The starting design is a nanobody (VHH) that sits against a largely helical surface of its target, a TetR family transcriptional regulator C-terminal domain-containing protein from Streptosporangiales. Every structure and binding change described here is computed, not measured.

Target sequence: MPVAEVAELAARLVHAELREDRRRTLARYELALEATRRPELRALYDARGRHFRRTAVALLAAAGSNDPERHGDRLVAFAEGLMFYALAGAGAEPGLDDLRTAVRDFLNGVLR

Starting nanobody sequence: EVQLVESGGGLVQAGGSLRLSCVASGITSGLEFVAWYRQPPGNERDWVATILGEVTVYADSVKGRFTVSRDNAKNTLYLQMNSLEPEDTATYYCWDHDEKIWGQGTLVTVSS

Here is the predicted structure of the unmutated complex.
Amino acid sequence: MPVAEVAELAARLVHAELREDRRRTLARYELALEATRRPELRALYDARGRHFRRTAVALLAAAGSNDPERHGDRLVAFAEGLMFYALAGAGAEPGLDDLRTAVRDFLNGVLR
Amino acid sequence: EVQLVESGGGLVQAGGSLRLSCVASGITSGLEFVAWYRQPPGNERDWVATILGEVTVYADSVKGRFTVSRDNAKNTLYLQMNSLEPEDTATYYCWDHDEKIWGQGTLVTVSS
């Protein structure tokens, strides 16, 4: 699958996540922080994390990665960083074209 | 045991239409991340289209002519092919990115 089309899929998924109710997405980050302190919440947060990771690993495999597990983890970290920066940090919310560029730059960096 | 079975291939004249089906059995992922590929005679397998969640992407060569759809109740992925050209002649395969399996393929021949 061409890298540009993998980037399109990933960018659209991140953009859709940003367009969900801001309160719901921020609640997910609050749950993440609570799970570090309250072990009974760990399983709820980890279940969603596994879904994101599985999808990211499959995307990197589709792009022809030689290490989809490791590159998939990095893609999740990268995407979560973009979303957190936009929703809770100092960044403006990125548009879809900004996300396409960011994910393409990421993929070009890990796929050599 | 997970299986993908393609059907609907055949001989069609240029300008014609065909609808391919890919029926999944034993699948637990719900056809979340699935694709169509094709292998022209004597050539490598080329990417055609992918559906991930609600997002669909297409190869440039098929945009506007081919449409991917999914019926989760029937565990079936479809490829509607319109305005067929002789260059579309190939064996068409479905691929499940989560299960990492191919179907057996269905032959499409487009005559001038």
């Amino acid at each position: 699958m061409p890298v540009a089309e993998v980037a399109e899929l990933a960018a659209r998924l991140v953009h859709a996540e940003l367009r969900e109710d801001r309160r719901r997405t921020l609640a997910r980050y609050e749950l993440a922080l609570e799970a570090t302190r309250r072990p009974e919440l760990r399983a709820l947060y980890d279940a969603r994390g596994r879904h994101f990771r599985r999808t990211a690993v499959a995307l990197l495999a589709a792009a022809g990665s030689n290490d989809p597990e490791r590159h998939g983890d990095r893609l999740v970290a990268f995407a979560e960083g973009l979303m957190f920066y936009a929703l809770a940090g100092a960044g403006a919310e990125p548009g879809l074209d900004d996300l396409r560029t960011a994910v393409r730059d990421f993929l070009n960096g890990v796929l050599r | 045991e997970v299986q993908l079975v393609e059907s609907g291939g055949g001989l069609v004249q240029a300008g014609g239409s065909l609808r391919l089906s890919c029926v999944a059995s034993g699948i637990t992922s719900g056809l979340e991340f699935v694709a169509w590929y094709r292998q022209p005679p004597g050539n490598e397998r080329d990417w055609v289209a992918t559906i991930l969640g609600e997002v669909t992407v297409y190869a440039d060569s098929v945009k506007g002519r081919f449409t991917v759809s999914r019926d989760n109740a029937k565990n079936t992925l479809y490829l509607q092919m319109n305005s067929l050209e002789p260059e579309d002649t190939a064996t068409y395969y479905c691929w499940d990115h989560d299960e990492k399996i191919w179907g057996q393929g269905t032959l499409v021949t487009v005559s001038s």

Residues are numbered sequentially along each chain, not by an antibody scheme. The binder's CDR2 loop supplies much of the contact: Leu52 lies against target Leu9, Leu13, Thr55 and Leu59, while binder Val55 and Val57 rest along the helix bearing target Glu8, Leu9 and Arg12. Phe33 in CDR1 covers target Ala58 and Leu59, and His97 in CDR3 meets target Ala62. The target's N-terminal end lies against binder Trp47 and Thr50, and framework Asp60 sits near the like charge of target Glu5. This design is the first baseline, and each variant is built on, and compared with, the baseline current at that point.

The first variant combines L52D and D98H. Binder Leu52 occupies the leucine-rich patch just described, whereas Asp98 only grazes target Arg54. The calculation strongly disfavors the pair and finds no reliable pose. A likely reason is the cost of stripping water from a carboxylate to place it among leucines, although the two substitutions are not tested separately.

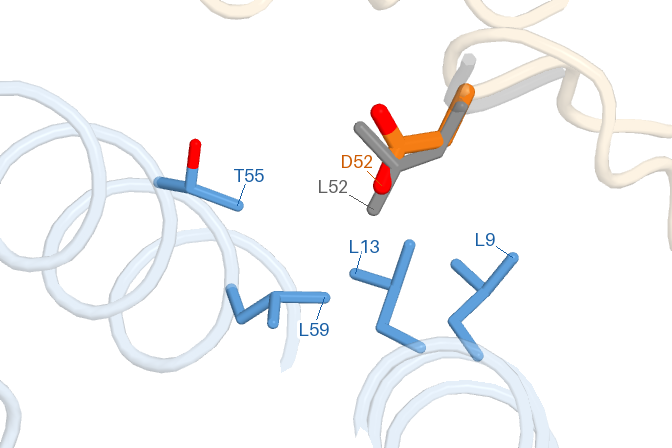
L52D is laid onto the baseline pose beside target Leu9, Leu13, Thr55 and Leu59, with the old side chain gray, the new one orange and target residues blue. Dashes in these pictures mark polar contacts in a single prediction; the text counts only contacts that most of the models share.

V55Q replaces a CDR2 valine that touches target Leu9 and Arg12. This variant is favored by the calculation and becomes the baseline. Gln55 lies against Arg12 and gives up the Leu9 contact. A polar amide may be a more suitable neighbor for arginine, but the contacts alone do not explain the gain.

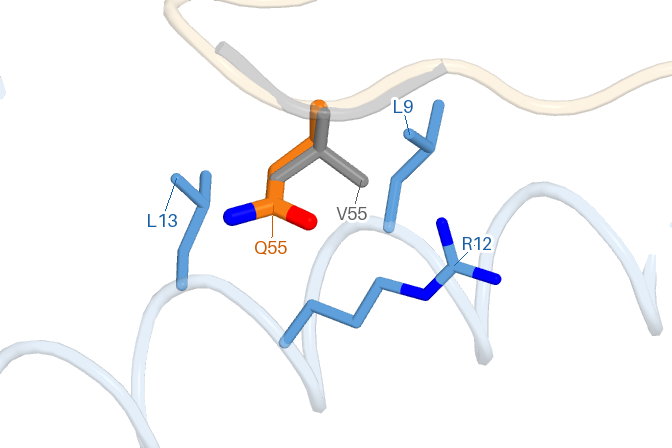
V55Q is shown with target Leu9, Arg12 and Leu13.

In CDR3, H97Y and D98N are made together. His97 touches target Ala62, and in the current baseline Asp98 forms a salt bridge with target Arg54. The calculation favors the variant, so both substitutions are carried forward. Tyr97 stays on Ala62, while Asn98 only brushes target Arg54 and Ala58. Elsewhere, binder Tyr37 gains a hydrogen bond to the backbone of target Met1, and binder Asp60 is no longer close to target Glu5. These framework changes suggest a small shift in seating that outweighs the lost salt bridge.

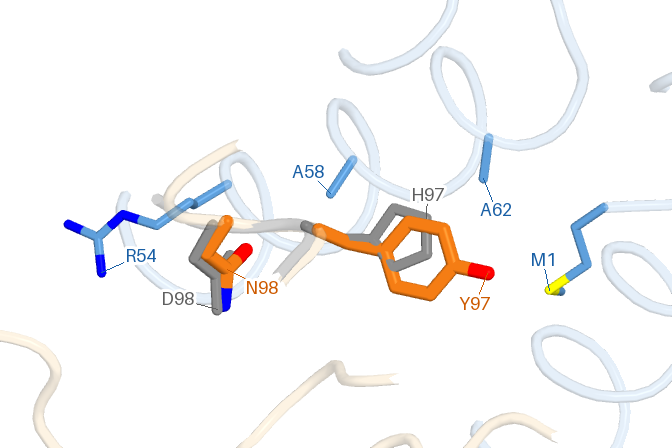
H97Y and D98N appear with target Met1, Arg54, Ala58 and Ala62.

F33W and Y97S enlarge the ring covering target Ala58 and Leu59 and remove the ring on target Ala62. The combination is heavily disfavored, and the model cannot place it with confidence. Tryptophan may be too bulky, serine may leave a gap, or both may contribute.

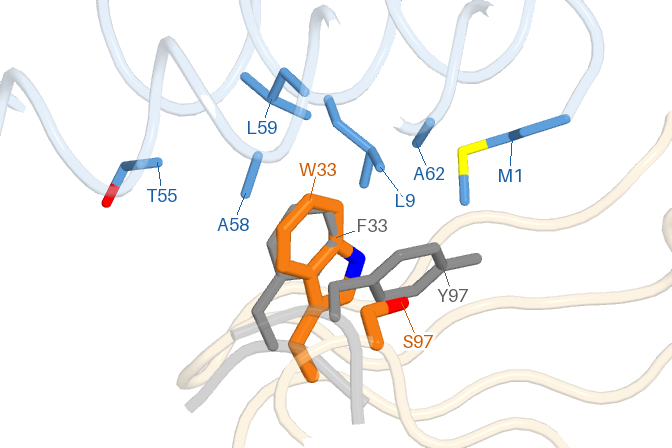
F33W and Y97S are drawn with target Met1, Leu9, Thr55, Ala58, Leu59 and Ala62.

The next variant pairs T50L with L52I. Binder Thr50 touches target Met1, and Leu52 still contacts target Leu9, Leu13, Thr55 and Leu59. The calculation disfavors it by a wide margin, leaving no dependable pose to inspect. Isoleucine branches closer to the backbone than leucine, and leucine is larger than threonine, so either new residue could fit poorly despite being hydrophobic.

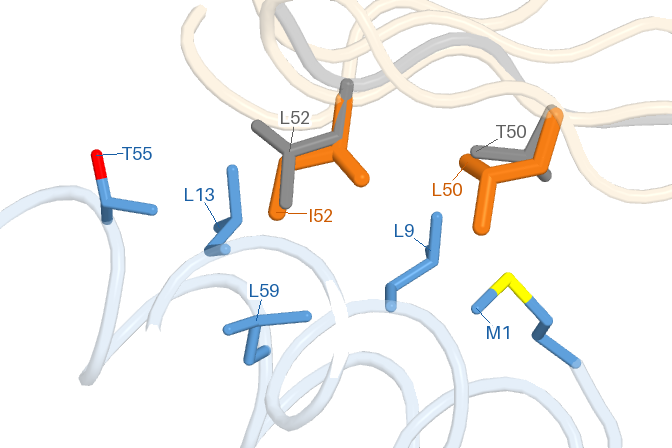
T50L and L52I are overlaid on the baseline pose with target Met1, Leu9, Leu13, Thr55 and Leu59.

G53Y and V57R both enlarge CDR2 residues. Gly53 has no persistent target contact, and Val57 rests on target Glu8 and Leu9. The pair is favored by the calculation and joins the baseline. Tyr53 reaches target Leu13, His51 and Thr55, hydrogen bonding to the histidine and threonine. Arg57 keeps the valine's contacts and adds a salt bridge to target Glu5, though it comes near the positive charge of target Arg12.

Nearby, binder Gln55 now touches target Leu9 and hydrogen bonds to its backbone, while binder Leu52 loses target Leu59 and the backbone of binder Thr56 loses a hydrogen bond to Arg12. The added packing and polar contacts plausibly outweigh these costs, but neither substitution can be credited alone.

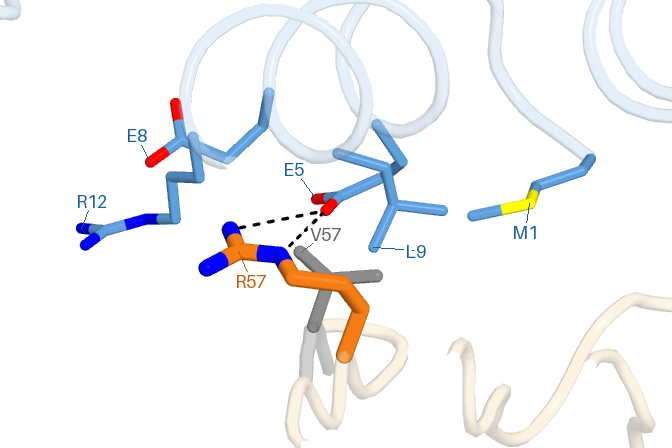
V57R is shown among target Met1, Glu5, Glu8, Leu9 and Arg12.

S29L and Q55I turn two polar residues hydrophobic. Ser29 in CDR1 skims target Arg54, and Gln55 lies on target Leu9 and Arg12 with its hydrogen bond to the Leu9 backbone. The calculation is about indifferent, and the baseline stands. Leu29 settles against Arg54, Ile55 contacts target Leu9, Arg12 and Leu13, and binder Phe33 picks up target Met1. Extra nonpolar contact may roughly repay the lost hydrogen bond.

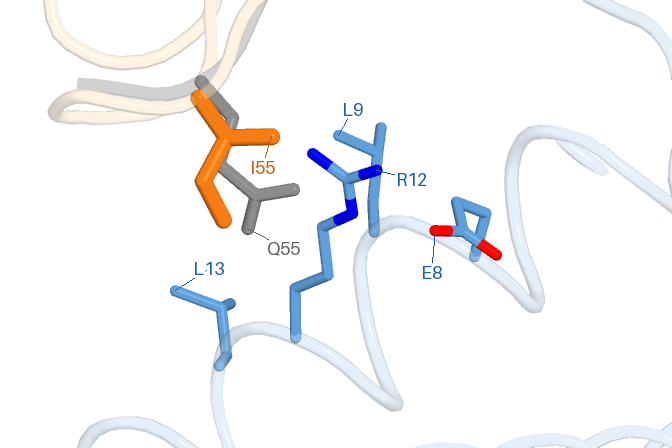
Q55I appears beside target Glu8, Leu9, Arg12 and Leu13.

S29F is then paired with L52I. Ser29 is only marginally in contact with target Arg54, while Leu52 now sits on target Leu9 and Thr55. This variant is strongly disfavored. Phe29 rests on Arg54, but Ile52 keeps only Leu9, and binder Gln55 loses its hydrogen bond. Since both variants containing L52I fare badly, leucine's shape probably matters, although a penalty from Phe29 cannot be excluded.

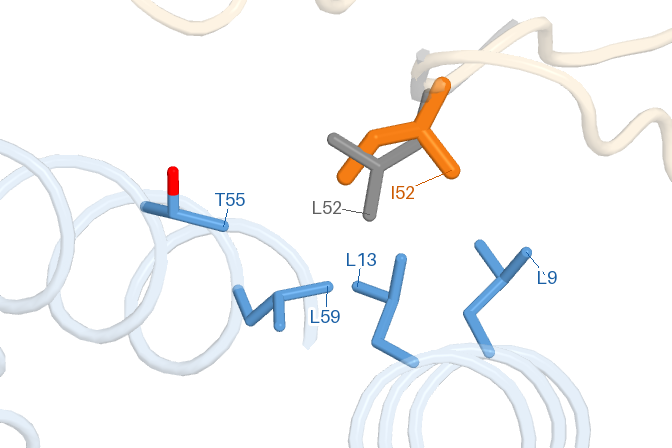
L52I is drawn with target Leu9, Leu13, Thr55 and Leu59.

F33L and L52Y exchange aromatic and aliphatic character at two positions. In this baseline Phe33 touches target Leu9, Ala58 and Leu59, and Leu52 touches target Leu9 and Thr55. The calculation weighs heavily against the exchange. Both new residues lose Leu9. Tyr52 contacts target Leu13 and hydrogen bonds to Thr55, the very interactions that binder Tyr53 now loses, and the hydrogen bond from binder Gln55 also disappears. The new tyrosine seems to compete with its neighbor, a reminder that a new contact need not be a net gain.

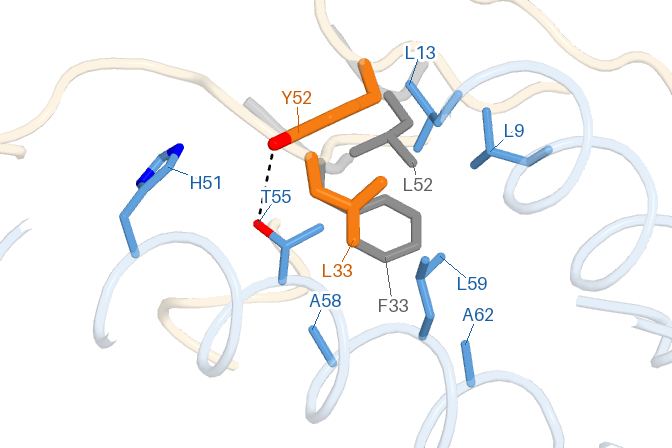
F33L and L52Y are shown with target Leu9, Leu13, His51, Thr55, Ala58, Leu59 and Ala62.

Q55I returns alongside N98E, replacing the glutamine bonded to the backbone of target Leu9 and an asparagine that now leans on target Arg54. The variant is neither clearly favored nor disfavored, and is not kept. Glu98 forms a salt bridge with Arg54 and a hydrogen bond to target Thr55. Binder Ile55 again trades the backbone bond for target Leu13, and Phe33 again reaches target Met1. Surface salt bridges compete with water, which may explain why this one brings no evident benefit.

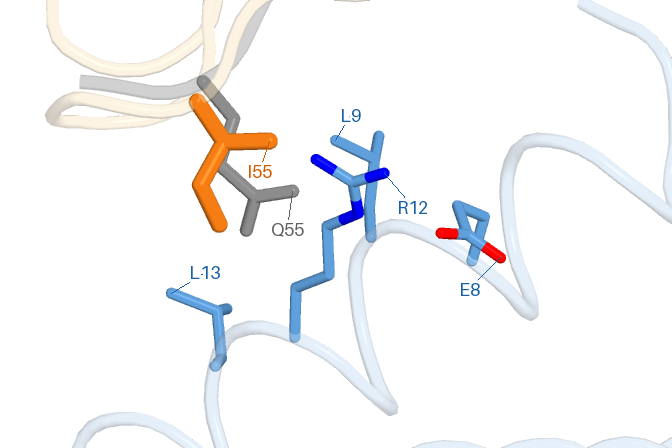
Q55I is seen against target Glu8, Leu9, Arg12 and Leu13.

S29L and E99D alter the serine that grazes target Arg54 and a CDR3 glutamate with no lasting target contact. The calculation rates the pair about level with the baseline, which is retained. Leu29 again lies against Arg54, and Asp99 remains unengaged. Contact from position 29 appears to be worth little.

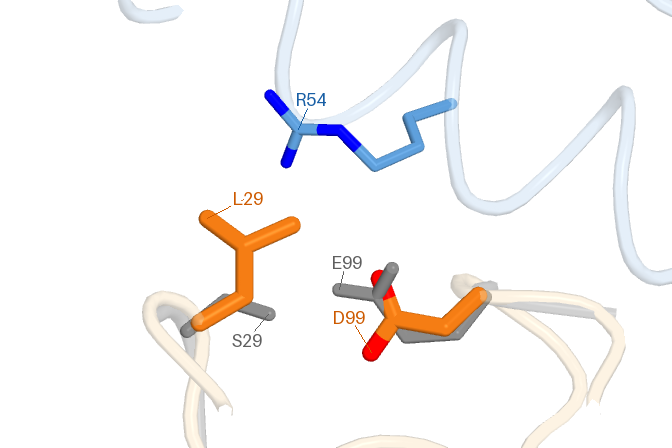
S29L and E99D are shown with target Arg54.

F33Y adds a hydroxyl to the ring on target Leu9, Ala58 and Leu59, while Y53S removes the ring on target Leu13, His51 and Thr55. Together they are sharply disfavored, and no trustworthy pose emerges. Burying a hydroxyl against nonpolar residues could be costly, as could losing the packing at position 53; this variant cannot distinguish the two.

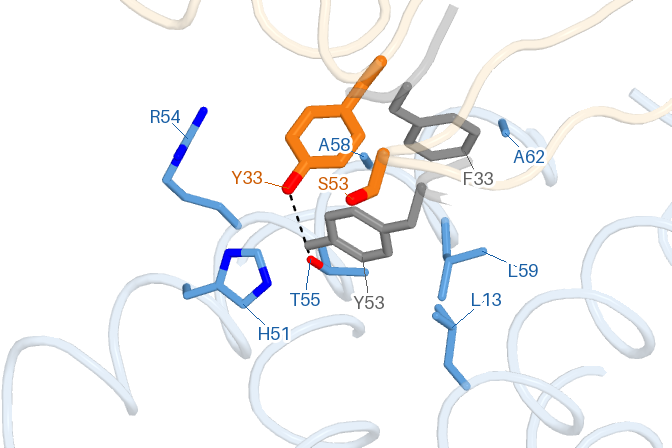
F33Y and Y53S appear with target Leu13, His51, Arg54, Thr55, Ala58, Leu59 and Ala62.

S29G and T50P change the serine at the edge of target Arg54 and the threonine against target Met1. The calculation strongly disfavors the variant and leaves its placement uncertain. Proline restricts the backbone and removes an amide hydrogen, so it may distort the start of CDR2, while glycine may loosen CDR1.

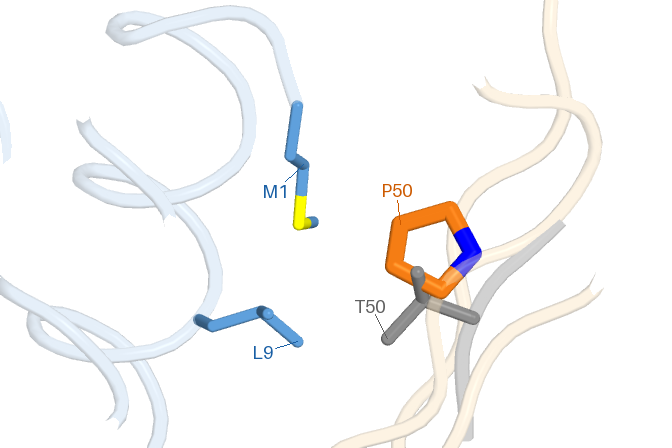
T50P is superimposed on the baseline pose near target Met1 and Leu9.

F33P, made alone, replaces the ring spanning target Leu9, Ala58 and Leu59. It is disfavored by a large margin. Pro33 touches target Thr55 and Leu59 but misses Leu9 and Ala58. Binder Tyr53 loses its hydrogen bond to Thr55, and binder Gln55 its bond to Leu9, and a new salt bridge from binder Glu99 to target Arg54 does not compensate. Phe33 probably helps seat CDR2 as well as covering its own patch, though proline's backbone effects may add to the loss.

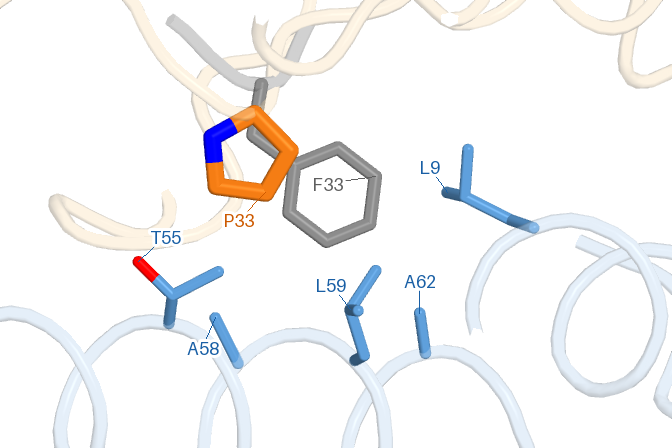
F33P is drawn with target Leu9, Thr55, Ala58, Leu59 and Ala62.

Y53H and Q55L replace hydrogen-bonding residues in CDR2: the tyrosine on target Leu13, His51 and Thr55, and the glutamine on target Leu9 and Arg12. The calculation shows no real preference, so the baseline is unchanged. His53 only lightly meets the tyrosine's partners, while Leu55 spreads across Leu9, Arg12 and Leu13. Better packing at one position may offset weaker contact at the other, or both changes may be mild.

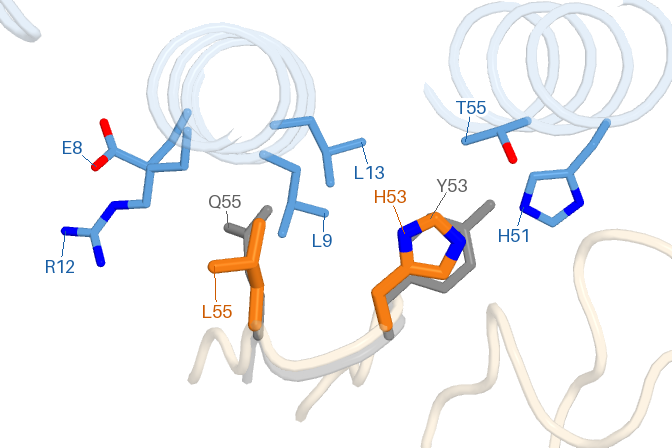
Y53H and Q55L are shown with target Glu8, Leu9, Arg12, Leu13, His51 and Thr55.

L52P and R57N replace the leucine on target Leu9 and Thr55 and the arginine paired with target Glu5. The variant is heavily disfavored by the calculation, with no convincing pose. Lost hydrophobic contact, an altered loop backbone and removal of the salt bridge are all plausible causes.

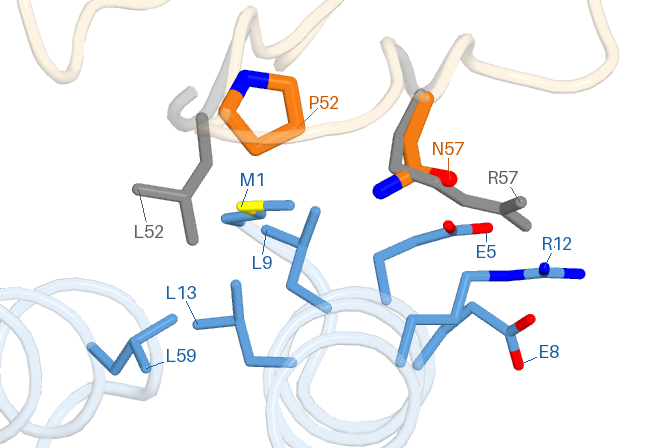
L52P and R57N are laid onto the baseline pose with target Met1, Glu5, Glu8, Leu9, Arg12, Leu13 and Leu59.

Y53F removes just the hydroxyl from the tyrosine that hydrogen bonds to target His51 and Thr55. The calculation treats the two as about equal, and tyrosine stays. Phe53 still lies against target Leu13, His51 and Thr55 without those bonds, which suggests that the ring matters more than the hydroxyl.

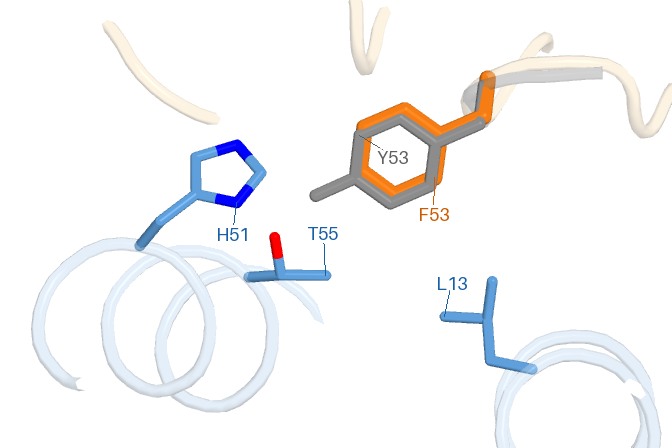
Y53F appears with target Leu13, His51 and Thr55.

The best design overall carries G53Y, V55Q, V57R, H97Y and D98N. The calculation strongly favors it over the starting nanobody, and its interface is predicted with confidence.

Final nanobody sequence: EVQLVESGGGLVQAGGSLRLSCVASGITSGLEFVAWYRQPPGNERDWVATILYEQTRYADSVKGRFTVSRDNAKNTLYLQMNSLEPEDTATYYCWDYNEKIWGQGTLVTVSS

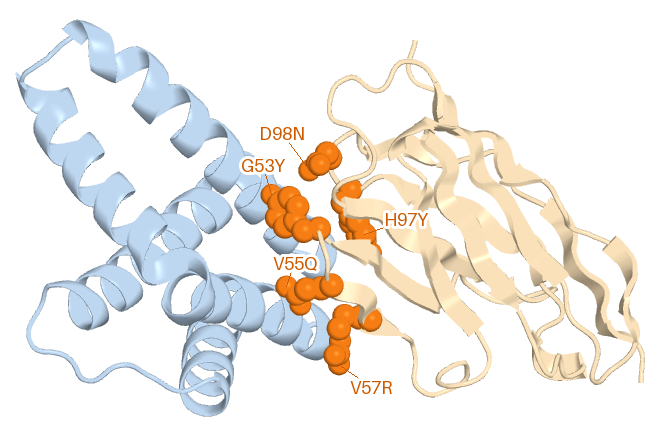
The whole final complex is shown with the target pale blue, the binder pale orange and the side chains that differ from the start as orange spheres.

Against this target, the predictions favor a closely fitted hydrophobic center, with binder Phe33 and Leu52 covering target Leu9, Thr55, Ala58 and Leu59. Every variant that changes either residue is strongly disfavored, even with conservative replacements, although only F33P is tested alone. Binder Tyr37, Trp47 and Thr50 hold the target's N-terminus in the model, and both variants that change Thr50, each alongside another substitution, fare badly.

Around that center, the predictions favor an aromatic ring at binder position 53, tyrosine or phenylalanine, together with Arg57 reaching target Glu5. Binder position 55 prefers glutamine to valine, and isoleucine and leucine are tolerated in the combinations tried. In CDR3, Tyr97 on target Ala62 and Asn98 beside target Arg54 are favored as a pair, while extra packing or charge pairing with Arg54 shows no clear predicted benefit. The changes to avoid, on these predictions, are charge or altered shape at binder position 52, replacement of Phe33, proline at positions 33, 50 or 52, and, less certainly, cutting the rings at 53 and 97 down to serine.